# Substitutions in a minibinder against a HipA-domain protein

Our target was a HipA N-terminal subdomain 1 domain-containing protein.

Target sequence: MKNIFRTADVYVYNNFAGKLSETDEGYSFSYDKTYIKASNHPVSLTLPIREEPYKSKTLFSFFDGLIPEGWLLDIVSRNWKIDPKDRFALLLVACKDPIGNVSIREEKI

Starting binder: SKELAEQLAMLKSRMVELKRRIGEAARRGGAEAAAEIERDKFELRQVTSIYLAILAMYLAENQ

Modelled complex:
């Protein structure tokens, strides 16, 4: 049985694109049905638009690439008190404000 | 706090350097320069976002 620990809403150009979830098996990303019908812009060339969810044991490379590295990661982890291995939490802090075309917002549950 | 002020100085210094690099690359032109600009713009957005968040923390401490 799959358990969902945390979920984030993913936006591209201020359009809701889909949901990224942290699960007990890793990560899942699903495009929103309205986004599929209305948009031809995937969030990444590595995540083409489709109806089926994407699943991965590690954070998808596109999202992981949005997380700061090096000295900037150190500042984030220290001030937000986030374990550097907690990639999902780091992603939420790093992408709360839009970076380029993409922003990521924690889903309220 | 002294730590937040030091972090703000580091972040601001990197922002200034990134803006300088972007300007120089824009004057050179070409595909290689365009790619460099996009990478530097991405980092500039990251640094700026974190700078503003740390600044908010710093100002809250001094209220």
């Amino acid at each position: 049985m799959k358990n969902i620990f945390r979920t984030a809403d993913v936006y591209v150009y201020n359009n809701f694109a889909g949901k990224l979830s942290e699960t007990d098996e890793g990560y899942s990303f699903s495009y929103d049905k309205t986004y599929i019908k209305a948009s031809n812009h995937p969030v990444s060339l590595t995540l083409p638009i489709r109806e089926e969810p994407y699943k991965s044991k590690t954070l998808f490379s596109f999202f992981d690439g949005l997380i700061p590295e090096g000295w900037l990661l150190d500042i984030v982890s220290r001030n937000w008190k986030i374990d550097p291995k907690d990639r999902f939490a780091l992603l939420l802090v790093a992408c709360k404000d839009p970076i380029g075309n993409v922003s990521i917002r924690e889903e309220k549950i | 706090s002294k730590e937040l002020a030091e972090q703000l100085a580091m972040l601001k210094s990197r922002m200034v350097e990134l803006k300088r690099r972007i300007g120089e690359a824009a004057r050179r032109g070409g595909a290689e320069a365009a790619a460099e600009i996009e990478r530097d713009k991405f980092e500039l957005r990251q640094v700026t976002s974190i700078y503003l968040a740390i600044l908010a923390m710093y100002l809250a401490e001094n209220q």

All the structures and binding effects here came from computation, with nothing measured.

## p.Ser49Arg + p.Ile54Trp

Basically, this pair pushed predicted binding far below our first reference, the starting binder. On the binder's second helix, Ser49 had grazed target Asp97, while Ile54 lay against target Ile75, Asn79 and Trp80. The mutant could not be placed reliably, perhaps because the larger side chains lacked room.

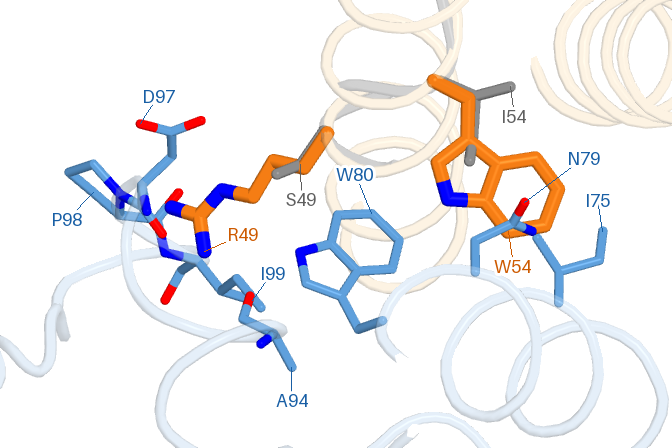
p.Ser49Arg + p.Ile54Trp overlaid on the earlier pose near target Trp80 and Asp97, with old side chains gray, new ones orange and target residues blue. Here and below, any dashes link polar atoms that lie close in one sampled model; a bond that most other predictions lack is treated as absent in the text.

## p.Glu3Trp + p.Met57Ala

Set against the reference, this mutant's predicted binding was far inferior. On the first helix, Trp3 traded a salt bridge with target Arg78 for packing against Arg78 and Asn79. On the second, Ala57 lost methionine's hold on target Asn79 and Trp80. Either loss could have mattered.

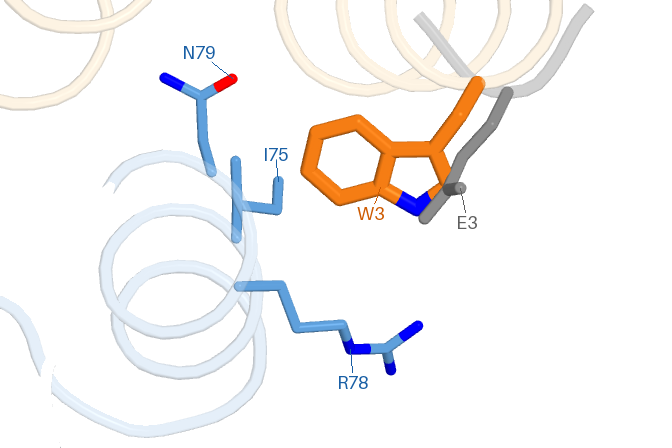
p.Glu3Trp beside target Ile75, Arg78 and Asn79.

## p.Arg45His + p.Met57Leu

These substitutions made for a worse predicted binder. His45 lay against target Ile99, whereas arginine had met Gly100. Leu57 kept target Trp80 but lost Asn79, hinting that methionine's reach was useful.

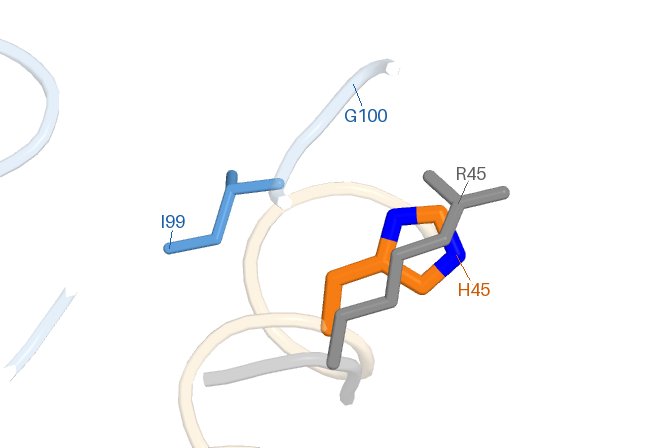
p.Arg45His beside target Ile99 and Gly100.

## p.Gln7Leu + p.Ile50Tyr

Following these substitutions, the complex showed severely impaired predicted binding, with no dependable pose. Leucine could not reproduce Gln7's hydrogen bond to target Asn79, and tyrosine may have been too bulky for Ile50's place against target Leu72 and Val76.

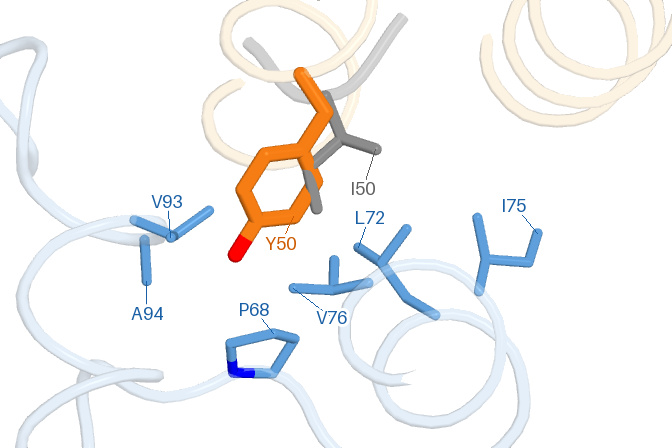
p.Ile50Tyr near target Leu72 and Val76.

## p.Leu4Lys + p.Ala53Gly

This pair moved predicted binding essentially nowhere. Lys4, like leucine, only brushed target Asn79. Gly53 gave up most of alanine's contact with target Trp80, apparently at little cost. We kept the starting reference.

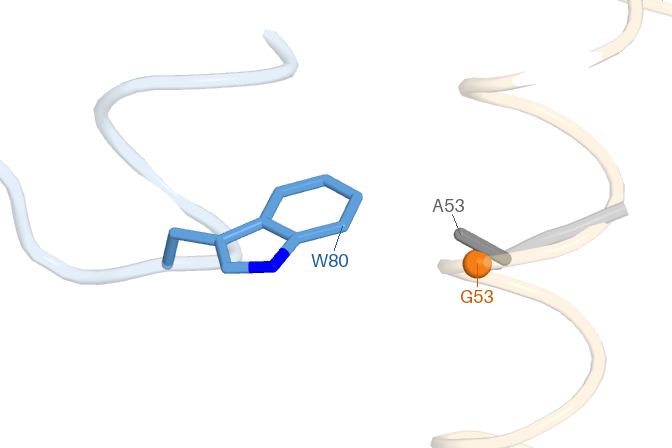
p.Ala53Gly beside target Trp80.

## p.Leu11Met + p.Arg45Asp

Compared with the reference, this mutant's predicted binding was superior, and it became the new reference. Flexible Met11 kept leucine's contacts with target Trp71 and Ile75 and also reached Leu72. Where arginine had rested against target Gly100, Asp45 hydrogen-bonded to that backbone and touched Ile99. Binder Gln46 also gained target Ile99, and binder Val47 gained Trp71. Either substitution could have supplied the benefit.

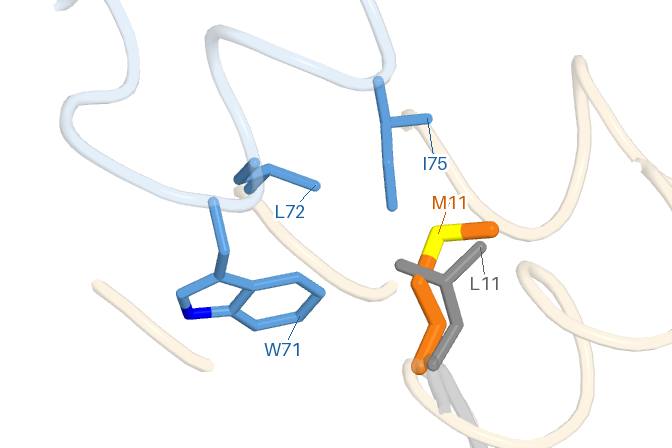
p.Leu11Met beside target Trp71, Leu72 and Ile75.

## p.Gln7Glu + p.Phe42Tyr

Against the target, these made for a worse predicted binder. Glu7 kept glutamine's contacts and added a salt bridge to target Arg78. Tyr42 kept phenylalanine's packing against target Leu66 and Ile99 and hydrogen-bonded to the Leu66 backbone. Binder Ile54 lost target Ile75, but the contacts offered no clear explanation.

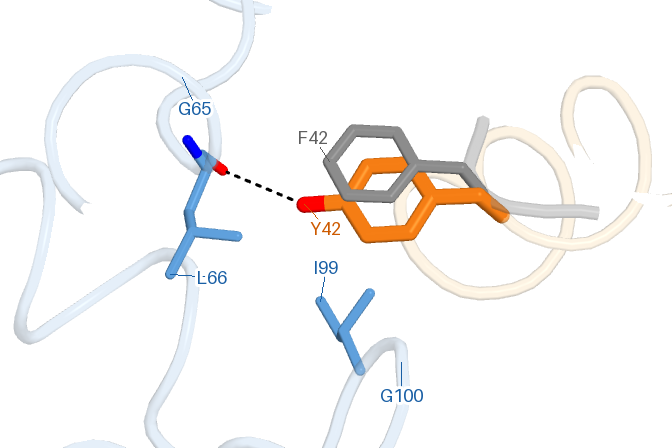
p.Phe42Tyr beside target Leu66 and Ile99.

## p.Arg14Tyr + p.Gln46Phe

With this pair, modelled binding was greatly impaired. Tyr14 added target Leu72 to arginine's contact with Trp71. Phe46 met target Pro68, Leu72 and Ala94, but surrendered glutamine's Ile99 contact and hydrogen bond to the Leu66 backbone. Binder Val47, Ile50 and Ile54 all lost contacts, suggesting that the rings disturbed the second helix's seating.

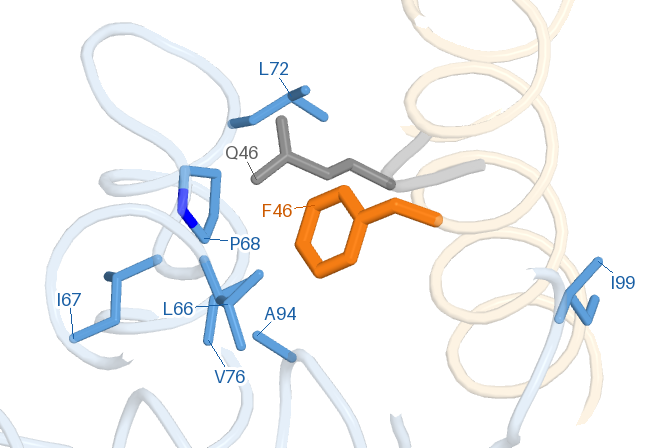
p.Gln46Phe among target Leu66, Pro68, Leu72 and Ala94.

## p.Gln46Trp + p.Val47Tyr

These substitutions pushed predicted binding downward. Trp46 preserved the hydrogen bond to target Leu66 and spread across Ile67 and Pro68, while Tyr47 added target Leu72 to valine's Trp71 contact. However, binder Ser49 lost a hydrogen bond it made to target Asp97 in the reference. The extra bulk may have displaced its neighbors.

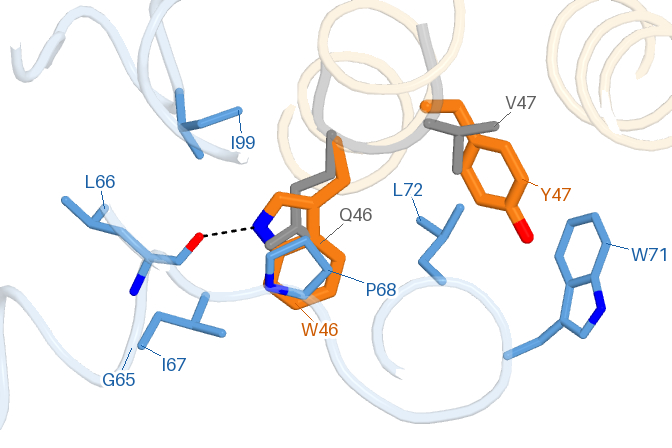
p.Gln46Trp + p.Val47Tyr near target Leu66, Pro68, Trp71 and Leu72.

## p.Leu4Lys + p.Gln46Arg

Next to the reference, this mutant's computed binding was inferior. Lys4 remained peripheral and had been tolerated earlier, so suspicion fell on Arg46. It extended glutamine's backbone hydrogen bonding to target Gly65 and Ile67, yet binder Val47 lost target Trp71 and binder Ile54 lost Ile75. Local gains apparently cost packing elsewhere.

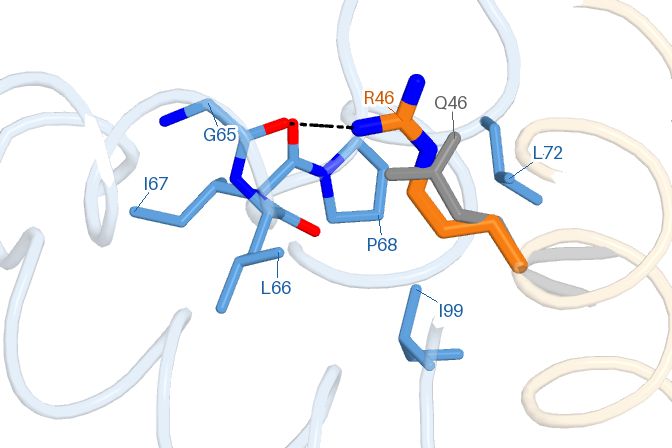
p.Gln46Arg beside target Gly65, Leu66 and Ile67.

## p.Leu52Ser + p.Ile54Val

This pair made for a better predicted binder, and we carried both forward as the reference. Neither leucine nor serine at binder position 52 touched the target consistently. Val54 kept target Trp80 but released Ile75 and Asn79, while binder Ser49 settled against target Asp97. The smaller valine may have let the helix sit more comfortably, though its effect was never isolated.

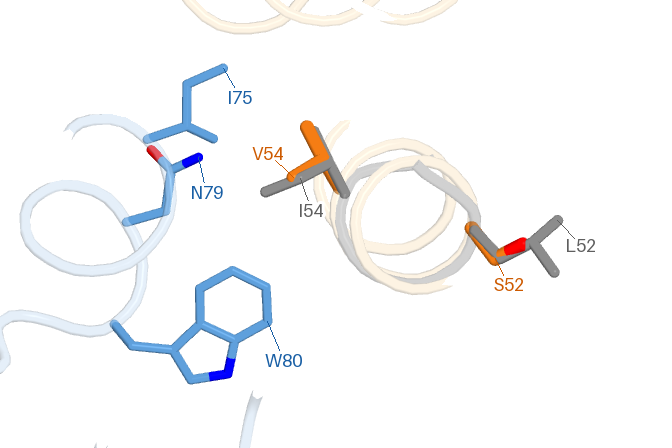
p.Leu52Ser + p.Ile54Val, with target Ile75, Asn79 and Trp80.

## p.Phe42Arg + p.Val54Gln

After these substitutions, the complex showed badly impaired predicted binding. Arg42 exchanged packing against target Leu66 and Ile99 for a hydrogen bond to the Gly65 backbone. Gln54 exchanged target Trp80 for a hydrogen bond to Asn79, and binder Ser49 left target Asp97. Polar bonds seemed poor replacements for hydrophobic packing here.

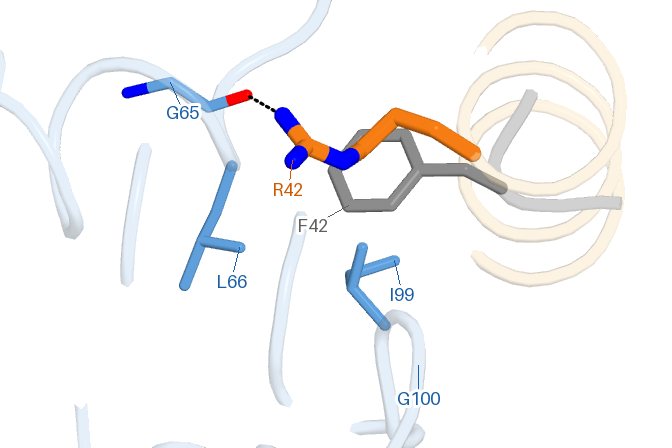
p.Phe42Arg near target Gly65, Leu66 and Ile99.

## p.Gln46Met + p.Ala53Tyr

Basically, these drove predicted binding steeply downward. Met46 lay along target Leu66, Ile67, Pro68 and Leu72, without glutamine's hydrogen bond or Ile99 contact. Tyr53 reached beyond target Trp80 to Lys96 and Asp97, hydrogen-bonding to the latter. Binder Val47 and Ser49 lost packing, possibly through crowding.

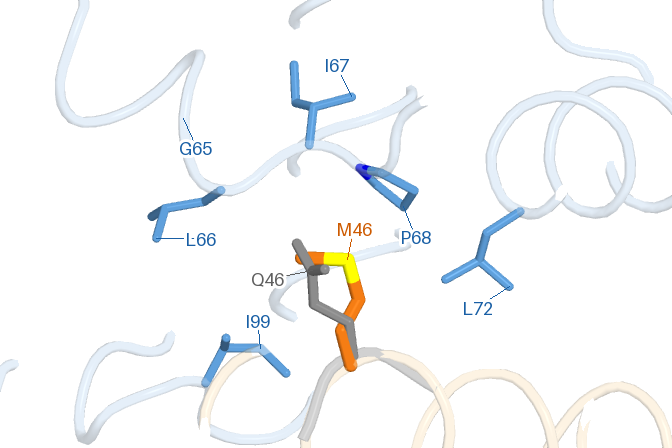
p.Gln46Met beside target Leu66, Ile67, Pro68 and Leu72.

## p.Gln7Met + p.Gln46Lys

Set beside the reference, this mutant's modelled binding was much inferior. Met7 kept target Ile75 but lost the hydrogen bond to Asn79. Lys46 bonded to the target backbone at Gly65 instead of Leu66, while binder Val47 left target Trp71 and binder Ser49 left Asp97. Both glutamines had apparently suited their sites better.

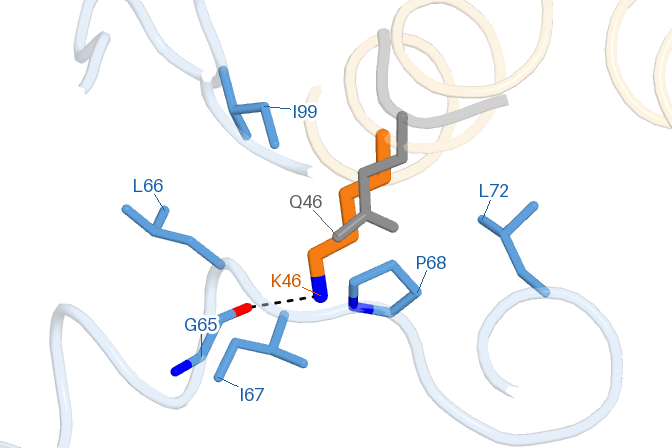
p.Gln46Lys near target Gly65, Leu66 and Ile99.

## p.Phe42Val + p.Ser49Lys

These made for a far worse predicted binder. Val42, presumably too short for target Leu66 and Ile99, kept no lasting contact. Lys49 still touched target Asp97 but lost serine's hydrogen bond, and formed no salt bridge despite the opposite charges.

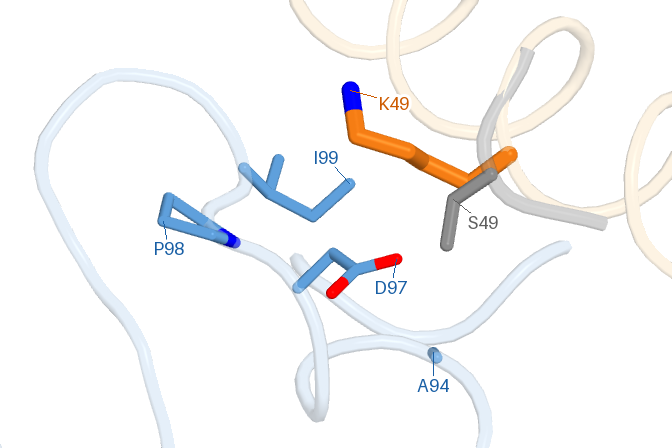
p.Ser49Lys beside target Asp97 and Pro98.

## p.Val47Ala + p.Ser49Lys

Following this pair, predicted binding was impaired. Ala47 kept target Trp71 and added Leu72. Lys49 hydrogen-bonded to the backbone of target Pro98 instead of to Asp97. Meanwhile, binder Asp45 lost target Ile99 and Gly100, and binder Met11 lost Leu72, suggesting a less favorable seating.

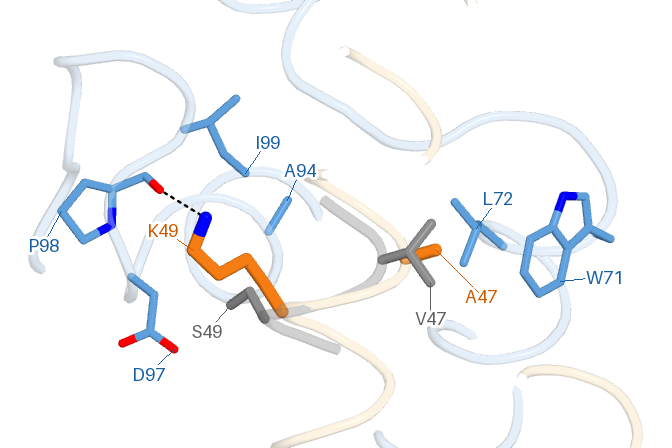
p.Val47Ala + p.Ser49Lys near target Trp71, Leu72, Asp97 and Pro98.

## p.Ile50Ala + p.Ala53Tyr

These substitutions sent expected binding sharply downward. Ala50 hardly reached target Leu72 and Val76, probably leaving a gap where isoleucine had been. Tyr53 kept alanine's contact with target Trp80, but binder Val54 lost its own, perhaps crowded out.

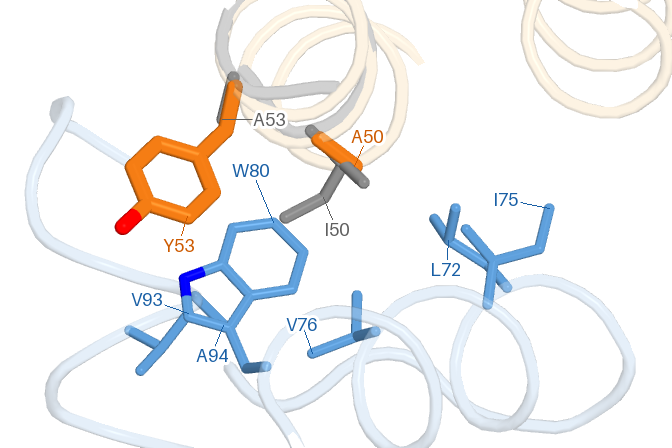
p.Ile50Ala + p.Ala53Tyr near target Leu72, Val76 and Trp80.

## p.Met10Leu + p.Phe42Tyr

Against the reference, this mutant's predicted binding was inferior. Leu10 still lay against target Trp71, and Tyr42 against Leu66 and Ile99, so the contacts left the decline unexplained. Both mutants carrying Tyr42 had lost ground, which cast some suspicion on its hydroxyl.

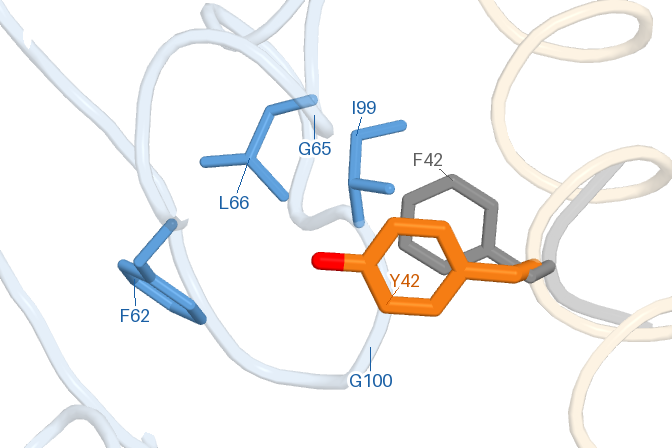
p.Phe42Tyr near target Phe62, Leu66 and Ile99.

## p.Leu4Ser + p.Gln46Lys

This pair made for a worse predicted binder. Ser4, like leucine, only skimmed target Asn79. Lys46 again moved the backbone hydrogen bond from target Leu66 to Gly65, and again binder Val47 and Ser49 lost target Trp71 and Asp97, respectively. That repetition pointed to the lysine.

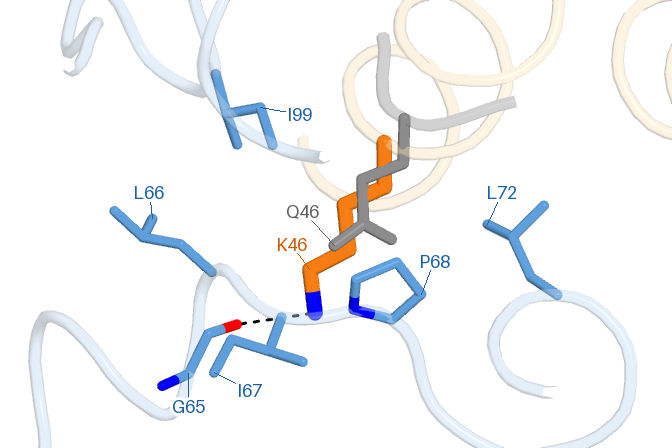
p.Gln46Lys beside target Gly65, Leu66 and Ile99.

## What the predictions favored

The best design carried p.Leu11Met + p.Arg45Asp + p.Leu52Ser + p.Ile54Val. It had a confidently modelled interface and better predicted binding than the start.

Final binder: SKELAEQLAMMKSRMVELKRRIGEAARRGGAEAAAEIERDKFELDQVTSIYSAVLAMYLAENQ

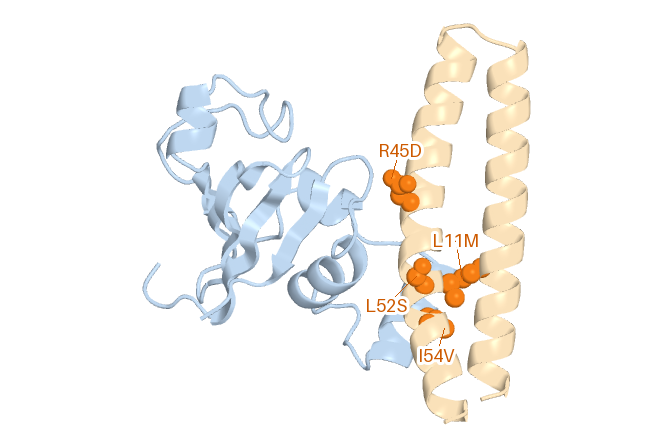
The final complex, with the target pale blue, the binder pale orange and side chains differing from the start as orange spheres.

On the binder's first helix, the predictions favored Met10, Met11 and Arg14 around target Trp71, Gln7 hydrogen-bonding to target Asn79, and Glu3 paired with target Arg78.

On the second, they favored hydrophobic side chains of the right size: Phe42 against target Leu66 and Ile99, Val47 against Trp71, Ile50 against Leu72 and Val76, and small Ala53, compact Val54 and long Met57 around Trp80. The preferred polar partners were Asp45 for the target's Gly100 backbone, Gln46 for its Leu66 backbone, and Ser49 for its Asp97. Every mutant that replaced Gln46 fared worse, even when the hydrogen bond survived.

Substitutions always came in pairs, so these individual preferences remained inferences. Still, the predictions argued against bulky rings at binder positions 46, 50, 53 and 54, long basic side chains at 46 and 49, and shrinking 42, 50 or 57. Above all, they disfavored adding contacts at one position while unseating its neighbors.